Engineer: An arginine on a strand of the target, the Fdx protein from Bdellovibrionales, meets aspartates from our antibody Fv.

Target: MKEFLTVSSKSGKIISFLPENIDVSVSQKDHSVLAVAIRAKVPLNHTCGGNATCGTCRVLVVKGLEKLPPRNELEQEMAEDRGFQPFERLACQIEPVDGLTVEIPLSDD

Starting Fv: VH: EVQLVESGGGLVQPGGSLRLSCAASGFTFSKNSMNWVRQAPGKGLEWVSWINDFSDLAYYADSVKGRFTISRDNAKNSLSLQMNSLRDEDTAVYYCARLRFDKSIGGKNVWGQGTTVTVSS VL: DIQMTQSPSSVSASVGDRVTITCRASQGINDELAWYQQKPGKAPKFLIYAASKLASGVPSRFSGSGSGTDFTLTISSLQPEDFATYYCLQYIQLPLTFGGGTKVEIK

Computed backbone of the complex, before any changes:
């Protein structure tokens, strides 16, 4: 069972989260930036469970947007409804690419 | 029909403060991020600040970071820029702008006519 | 930050001329580039977004092209109302950055 504990950061893909300034290695099971955040316990809202219907997983792409494919249809509908800028993306709908830096919106305190 | 109207510009001494306001009408203000853009006399356009629709993210140009604060009041359809510790290089016309670049429904930009800030001893 | 280098800084042209303005980004920005026209004392006027899509009401003599780092605005047959300063803007990431501008002057 020791091999399970060494499941590798060798994917070579790193996602950076702001404002926490945390670098997280992407696992092969991480199919979205939201999944990376949840596994690394980065506090990111996701009221609809990652279905692109609520917009609470919205992040600011600080660096690396040029590496991402265009929005899928679900994300595009939300973006148009809410007036998202291109650098405002839904973490549940974007694949984790190497060198991506995202900033999580501040909570009201 | 769609309008942005800036106010609050004026003459101020270095180290002083001003608060700019922008009144929005003719569109759903609360569903749009907003920008401030400035232009010094005889110079090009410089982006200053951006705030998202719910005010939970704001960004600033390095030249104003720590001195300027963008805010909005969605109930009043107003955008504000609080400018502190003003410097000579902050002298400019300040524009309020809604900048949208949606491909499928067409890009939509709205700019105010600007308000002038002069920082001079 | 993404630097936008615009050239030429000015061009003298006559009515009817073809005018080409270029904008170069310091890194890839896909097609997330806009063009603006500005006349003295006025706010910028939105011309083009997504590198090549005309904004509503913009005459067809304006066209944009490019992707990645190199972009071009073309006015196919210059009209008297086209004498102005033109700016590119990248909007792929914050901070948003404008090019330095190109002044199109009457010859």
């Amino acid at each position: 069972m020791k091999e399970f504990l060494t499941v590798s950061s060798k994917s070579g893909k790193i996602i950076s989260f702001l404002p926490e300034n945390i670098d997280v290695s992407v696992s092969q099971k991480d199919h979205s930036v939201l999944a990376v955040a949840i596994r690394a316990k980065v506090p990111l809202n996701h009221t609809c469970g990652g279905n692109a219907t609520c917009g609470t997983c919205r992040v600011l792409v600080v660096k690396g947007l040029e590496k991402l494919p265009p929005r899928n249809e679900l994300e595009q509908e939300m973006a148009e409804d809410r007036g998202f800028q291109p650098f405002e993306r839904l973490a549940c709908q974007i694949e984790p690419v190497d060198g991506l830096t995202v900033e999580i919106p501040l909570s009201d305190d | 029909e769609v309008q942005l109207v800036e106010s609050g510009g004026g003459l101020v001494q270095p180290g002083g403060s001003l608060r700019l306001s922008c009144a929005a009408s003719g569109f759903t203000f609360s569903k749009n991020s907003m920008n401030w853009v400035r232009q010094a006399p005889g110079k090009g356009l410089e982006w200053v600040s951006w705030i998202n629709d719910f005010s939970d993210l704001a960004y600033y140009a390095d030249s104003v970071k720590g001195r300027f604060t963008i805010s909005r009041d969605n109930a009043k359809n107003s955008l504000s820029l609080q400018m502190n510790s003003l410097r000579d290089e902050d002298t400019a016309v300040y524009y309020c702008a809604r900048l949208r670049f949606d491909k499928s429904i067409g890009g939509k930009n709205v700019w105010g006519q600007g308000t002038t800030v002069t920082v001079s001893s | 930050d993404i630097q936008m280098t615009q050239s030429p800084s000015s061009v003298s042209a006559s009515v009817g001329d073809r005018v080409t303005i270029t904008c170069r980004a310091s890194q890839g920005i896909n097609d997330e580039l806009a063009w603006y026209q500005q006349k003295p004392g006025k706010a910028p006027k939105f011309l083009i977004y997504a590198a090549s899509k005309l904004a509503s009401g913009v005459p067809s003599r304006f066209s944009g092209s490019g992707s990645g780092t190199d972009f071009t605005l073309t006015i196919s047959s210059l009209q008297p109302e086209d004498f102005a300063t033109y700016y590119c803007l990248q909007y792929i990431q914050l901070p948003l950055t404008f090019g330095g501008g190109t002044k199109v002057e009457i010859k």

Analyst: That is target R58. Nearby, L60, F87 and P105 offer nonpolar surface. Numbering is sequential along each chain; antibody residues are marked heavy or light, and the rest are the target's. However plausible, all structures and binding effects here are computed, not measured.

Engineer: How does light N30Y + light I92K fare, in CDR-L1 and CDR-L3?

Analyst: It ranks lower than the start. Both positions keep their packing, while the tyrosine adds hydrogen bonds to the E66 and L68 backbone and the lysine a salt bridge to E66. Elsewhere, heavy D56 loses its bridge to R58 and heavy S104 its bond to E80, though the cause of the drop is unclear.

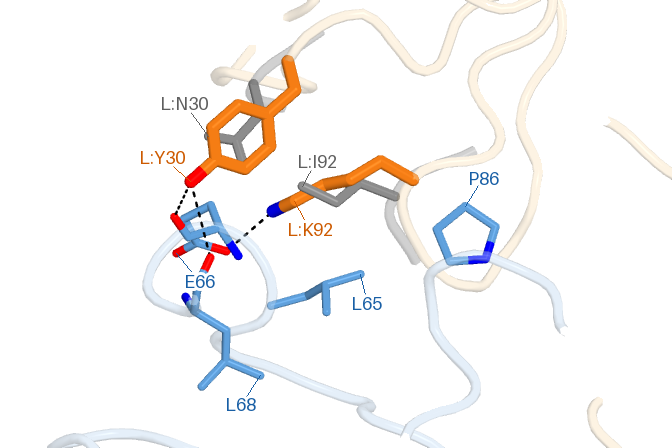
Light I92K + light N30Y, old side chains gray and new orange, with target L65, E66, L68 and P86 in blue. In every panel, a dashed line is a polar contact in that particular model; some don't hold up in repeat predictions, and the text doesn't count them.

Engineer: And heavy D53W + heavy L57I + light N30Y?

Analyst: A large predicted loss, with no reliable pose. In CDR-H2, heavy D53 normally pairs with R58 and R82, and heavy L57 rests against E103 and P105. A bulky, neutral ring probably suits those arginines poorly, but that mutation is not isolated.

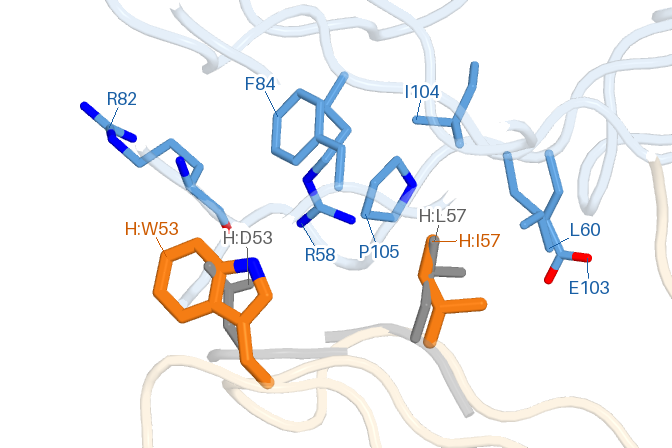
Heavy L57I + heavy D53W near target R58, R82, E103 and P105.

Engineer: What about light I92L alone?

Analyst: The predicted effect is neutral. Leucine lies against L65 and E66 as isoleucine does, suggesting that either aliphatic shape fits.

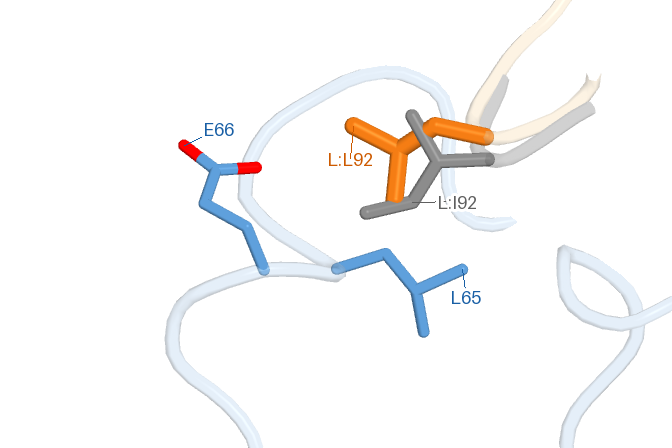
Light I92L beside target L65 and E66.

Engineer: Heavy D102S + light L94V, in CDR-H3 and CDR-L3?

Analyst: It ranks about level, so the start remains the running best. Serine gives up only glancing contact with E80 and F84, and the smaller valine still reaches L60 and F87.

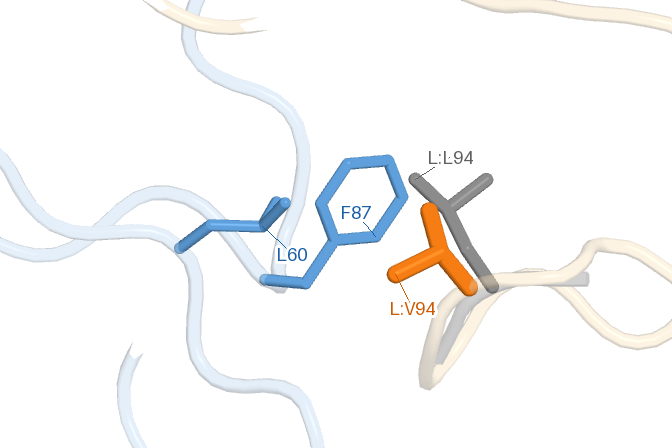
Light L94V with target L60 and F87.

Engineer: What does heavy F54L do in CDR-H2?

Analyst: It brings a predicted gain and becomes the running best. Phenylalanine leans on R82, whereas leucine only grazes R58 and R82. The contacts do not explain the improvement.

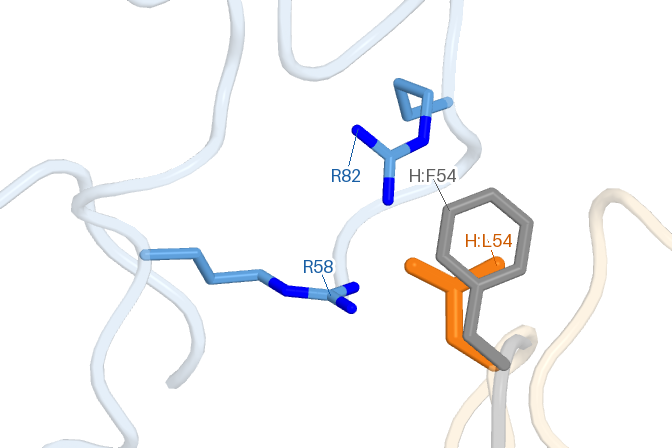
Heavy F54L near target R58 and R82.

Engineer: On that background, heavy D56Y + heavy Y59E, in the same loop?

Analyst: This candidate is predicted to bind more weakly. The new tyrosine hydrogen-bonds to R58 and the G55 backbone, but the aspartate's salt bridge to R58 and backbone bond to L106 disappear. Glutamate replaces a ring that covers L60 and bonds to E103, and puts negative charge beside E103. Repulsion there plausibly contributes.

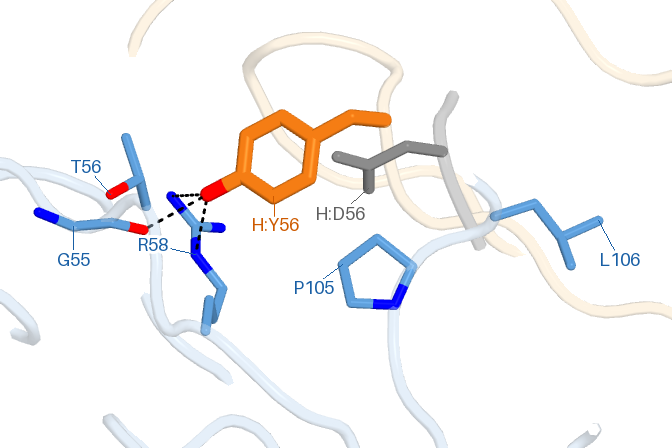
Heavy D56Y among target G55, R58, P105 and L106.

Engineer: How about heavy L57F + light Q93R?

Analyst: Essentially no predicted change, so neither is kept. Phenylalanine extends leucine's contact with L60, E103 and P105 to R58, V59 and I104. Arginine, replacing a loosely engaged glutamine in CDR-L3, meets K63 and pairs with E66. Heavy D56 loses its R58 bridge and light L94 leaves L60, which may offset these additions.

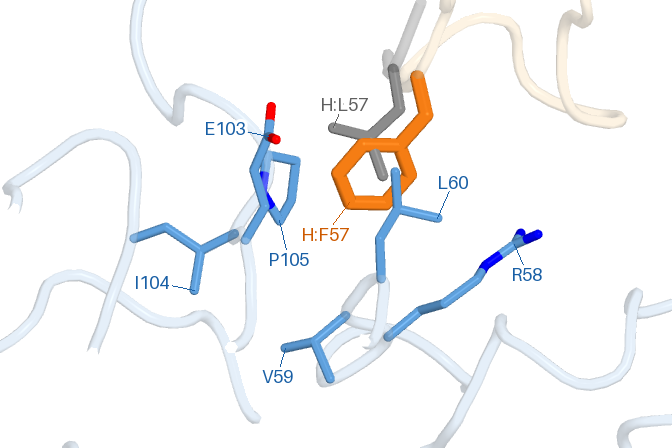
Heavy L57F with target R58 to L60 and E103 to P105.

Engineer: And heavy N52S + heavy L57F + heavy R100Q?

Analyst: It outperforms the running best in silico, and all three mutations carry forward. Phenylalanine covers the same broad patch. Serine, like asparagine, only brushes R58 and E88, and glutamine removes a weakly engaged positive charge from CDR-H3. Heavy D102 and heavy S104 gain hydrogen bonds to Q76. No single mutation can take the credit.

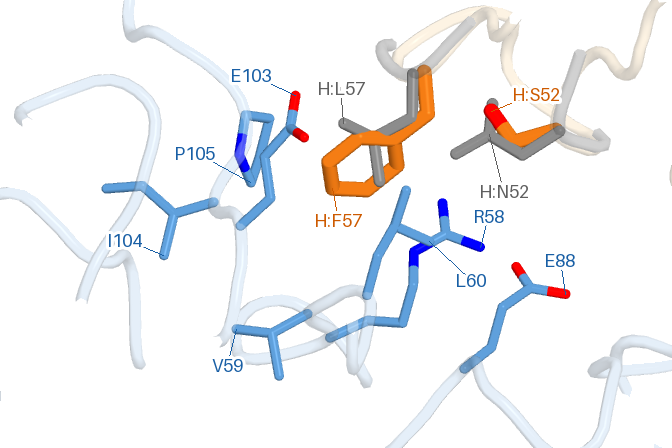
Heavy L57F + heavy N52S near target R58, L60, E88, E103 and P105.

Engineer: What happens with heavy S104L, in CDR-H3?

Analyst: The ranking hardly moves. A hydrogen bond to Q76, on a target helix, gives way to packing against the same residue, apparently an even trade.

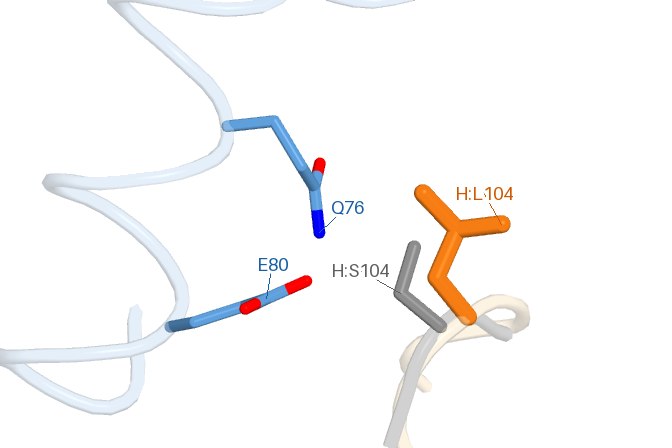
Heavy S104L beside target Q76 and E80.

Engineer: Heavy W50I + heavy D56K + heavy Y59L, all in CDR-H2?

Analyst: The predicted effect is strongly negative, and the antibody cannot be placed with confidence. The candidate removes the tryptophan lying across L60, Q85, F87 and E88, reverses the charge facing R58, and deletes the hydroxyl bonded to E103. Any of these could hurt.

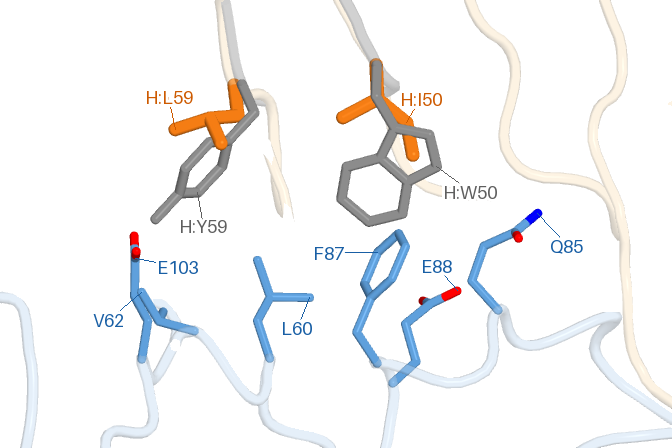
Heavy W50I + heavy Y59L, laid onto the earlier design's pose, with target L60, F87, E88 and E103.

Engineer: Where does heavy S52D + light E32R land?

Analyst: About even with the running best, which stays. Aspartate gains a salt bridge to R58 but sits near E88, so attraction and repulsion may cancel. In CDR-L1, arginine rests on P86 just as glutamate does, despite the opposite charge.

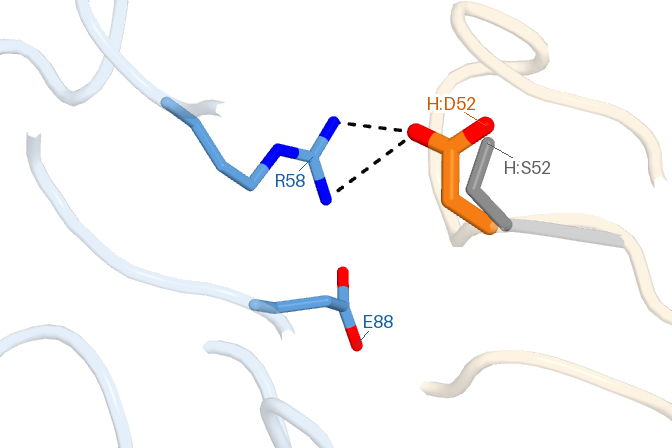
Heavy S52D with target R58 and E88.

Engineer: And heavy Q100Y + light E32Y?

Analyst: It is predicted to bind more tightly and becomes the running best. Where glutamine only skims Q85, heavy Y100 lies against G83 and F84. Light Y32 keeps P86 and also reaches L65. Broad rings probably suit this target loop, especially at the glycine, which has no side chain to obstruct them. Their separate contributions are unknown.

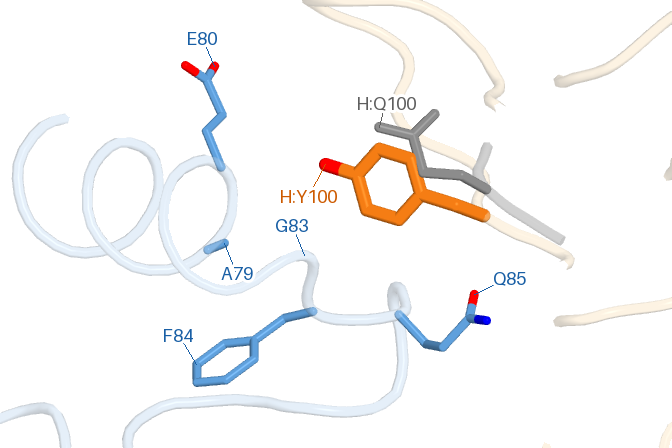
Heavy Q100Y near target E80, G83, F84 and Q85.

Engineer: What about heavy F57L + heavy D102S + light A55Q?

Analyst: The prediction is about unchanged, and none is kept. Leucine retreats to E103 and P105. Serine loses the aspartate's salt bridge to R71 and bond to Q76, but removes a like charge near E80, while heavy S104 bonds to Q76 and E80, perhaps compensating. Light position 55, in CDR-L2, makes no lasting contact either way.

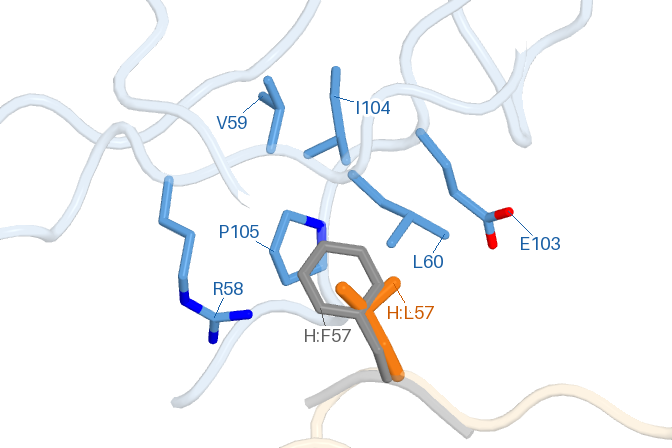
Heavy F57L with target R58 to L60 and E103 to P105.

Engineer: How does heavy N32Q + heavy W50N compare?

Analyst: It underperforms in silico. The CDR-H1 mutation merely shifts a faint contact from R82 to G83, whereas replacing tryptophan abandons its packing on L60, F87 and E88. The missing ring is the likelier cause.

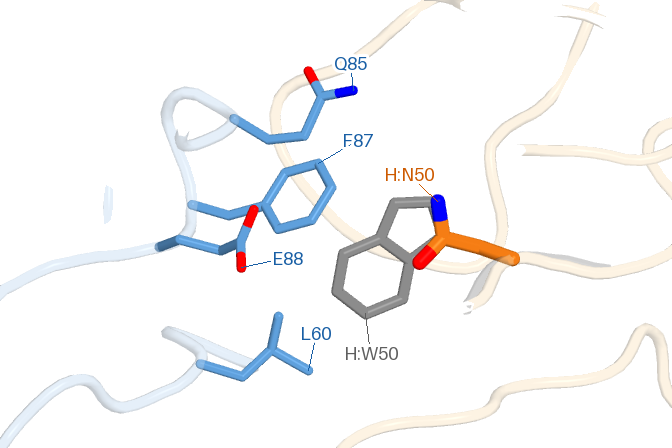
Heavy W50N near target L60, Q85, F87 and E88.

Engineer: And heavy D53N + heavy F57W + light L94D?

Analyst: It ranks far lower. Neutral asparagine gives up the salt bridges to R58 and R82, and aspartate puts a charge against nonpolar F87. Tryptophan covers the same residues as phenylalanine. Heavy K31 also loses its bridge to D81, and heavy Y100 its contact with F84. The charge changes are plausible causes, though neither is isolated.

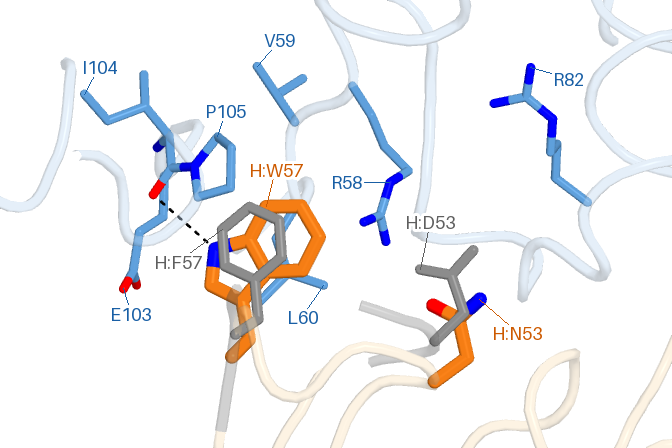
Heavy F57W + heavy D53N among target R58, L60, R82, E103 and P105.

Engineer: Which candidate is best overall?

Analyst: The one carrying heavy N52S + heavy F54L + heavy L57F + heavy R100Y + light E32Y. It ranks far higher than the start, and its predicted interface is confident.

Final Fv: VH: EVQLVESGGGLVQPGGSLRLSCAASGFTFSKNSMNWVRQAPGKGLEWVSWISDLSDFAYYADSVKGRFTISRDNAKNSLSLQMNSLRDEDTAVYYCARLYFDKSIGGKNVWGQGTTVTVSS VL: DIQMTQSPSSVSASVGDRVTITCRASQGINDYLAWYQQKPGKAPKFLIYAASKLASGVPSRFSGSGSGTDFTLTISSLQPEDFATYYCLQYIQLPLTFGGGTKVEIK

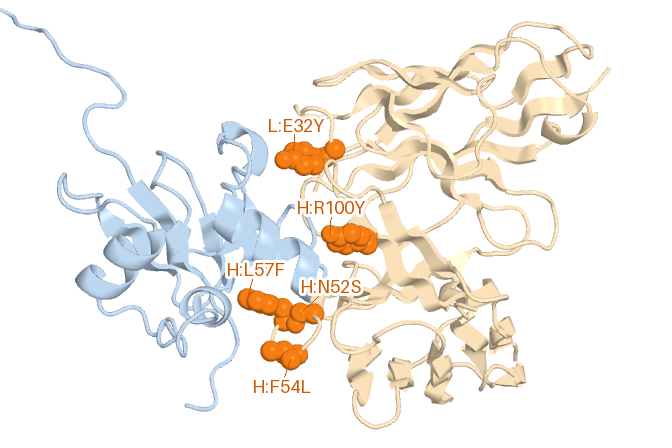
The final complex, target pale blue and binder pale orange, with side chains that differ from the start as orange spheres.

Engineer: So what does this target want from a binder?

Analyst: The predictions favor an acidic, aromatic CDR-H2: heavy D53 pairing with R58 and R82, heavy D56 facing R58, heavy W50 over L60 and F87, and heavy Y59 bonded to E103. They prefer leucine to phenylalanine at heavy 54. Heavy F57 spreads widely, although a candidate with leucine there ranks similarly.

Along the target loop from G83 to F87, they favor heavy Y100 and light Y32 together, while heavy S33 bonds to Q85, light Y91 rests on P86 and an aliphatic residue at light 94 meets F87.

They argue against shrinking heavy W50, neutralizing heavy D53, or placing acids against E103 or F87, though each warning rests on combined mutations. An added salt bridge is no guarantee of a predicted gain, particularly with a like charge nearby.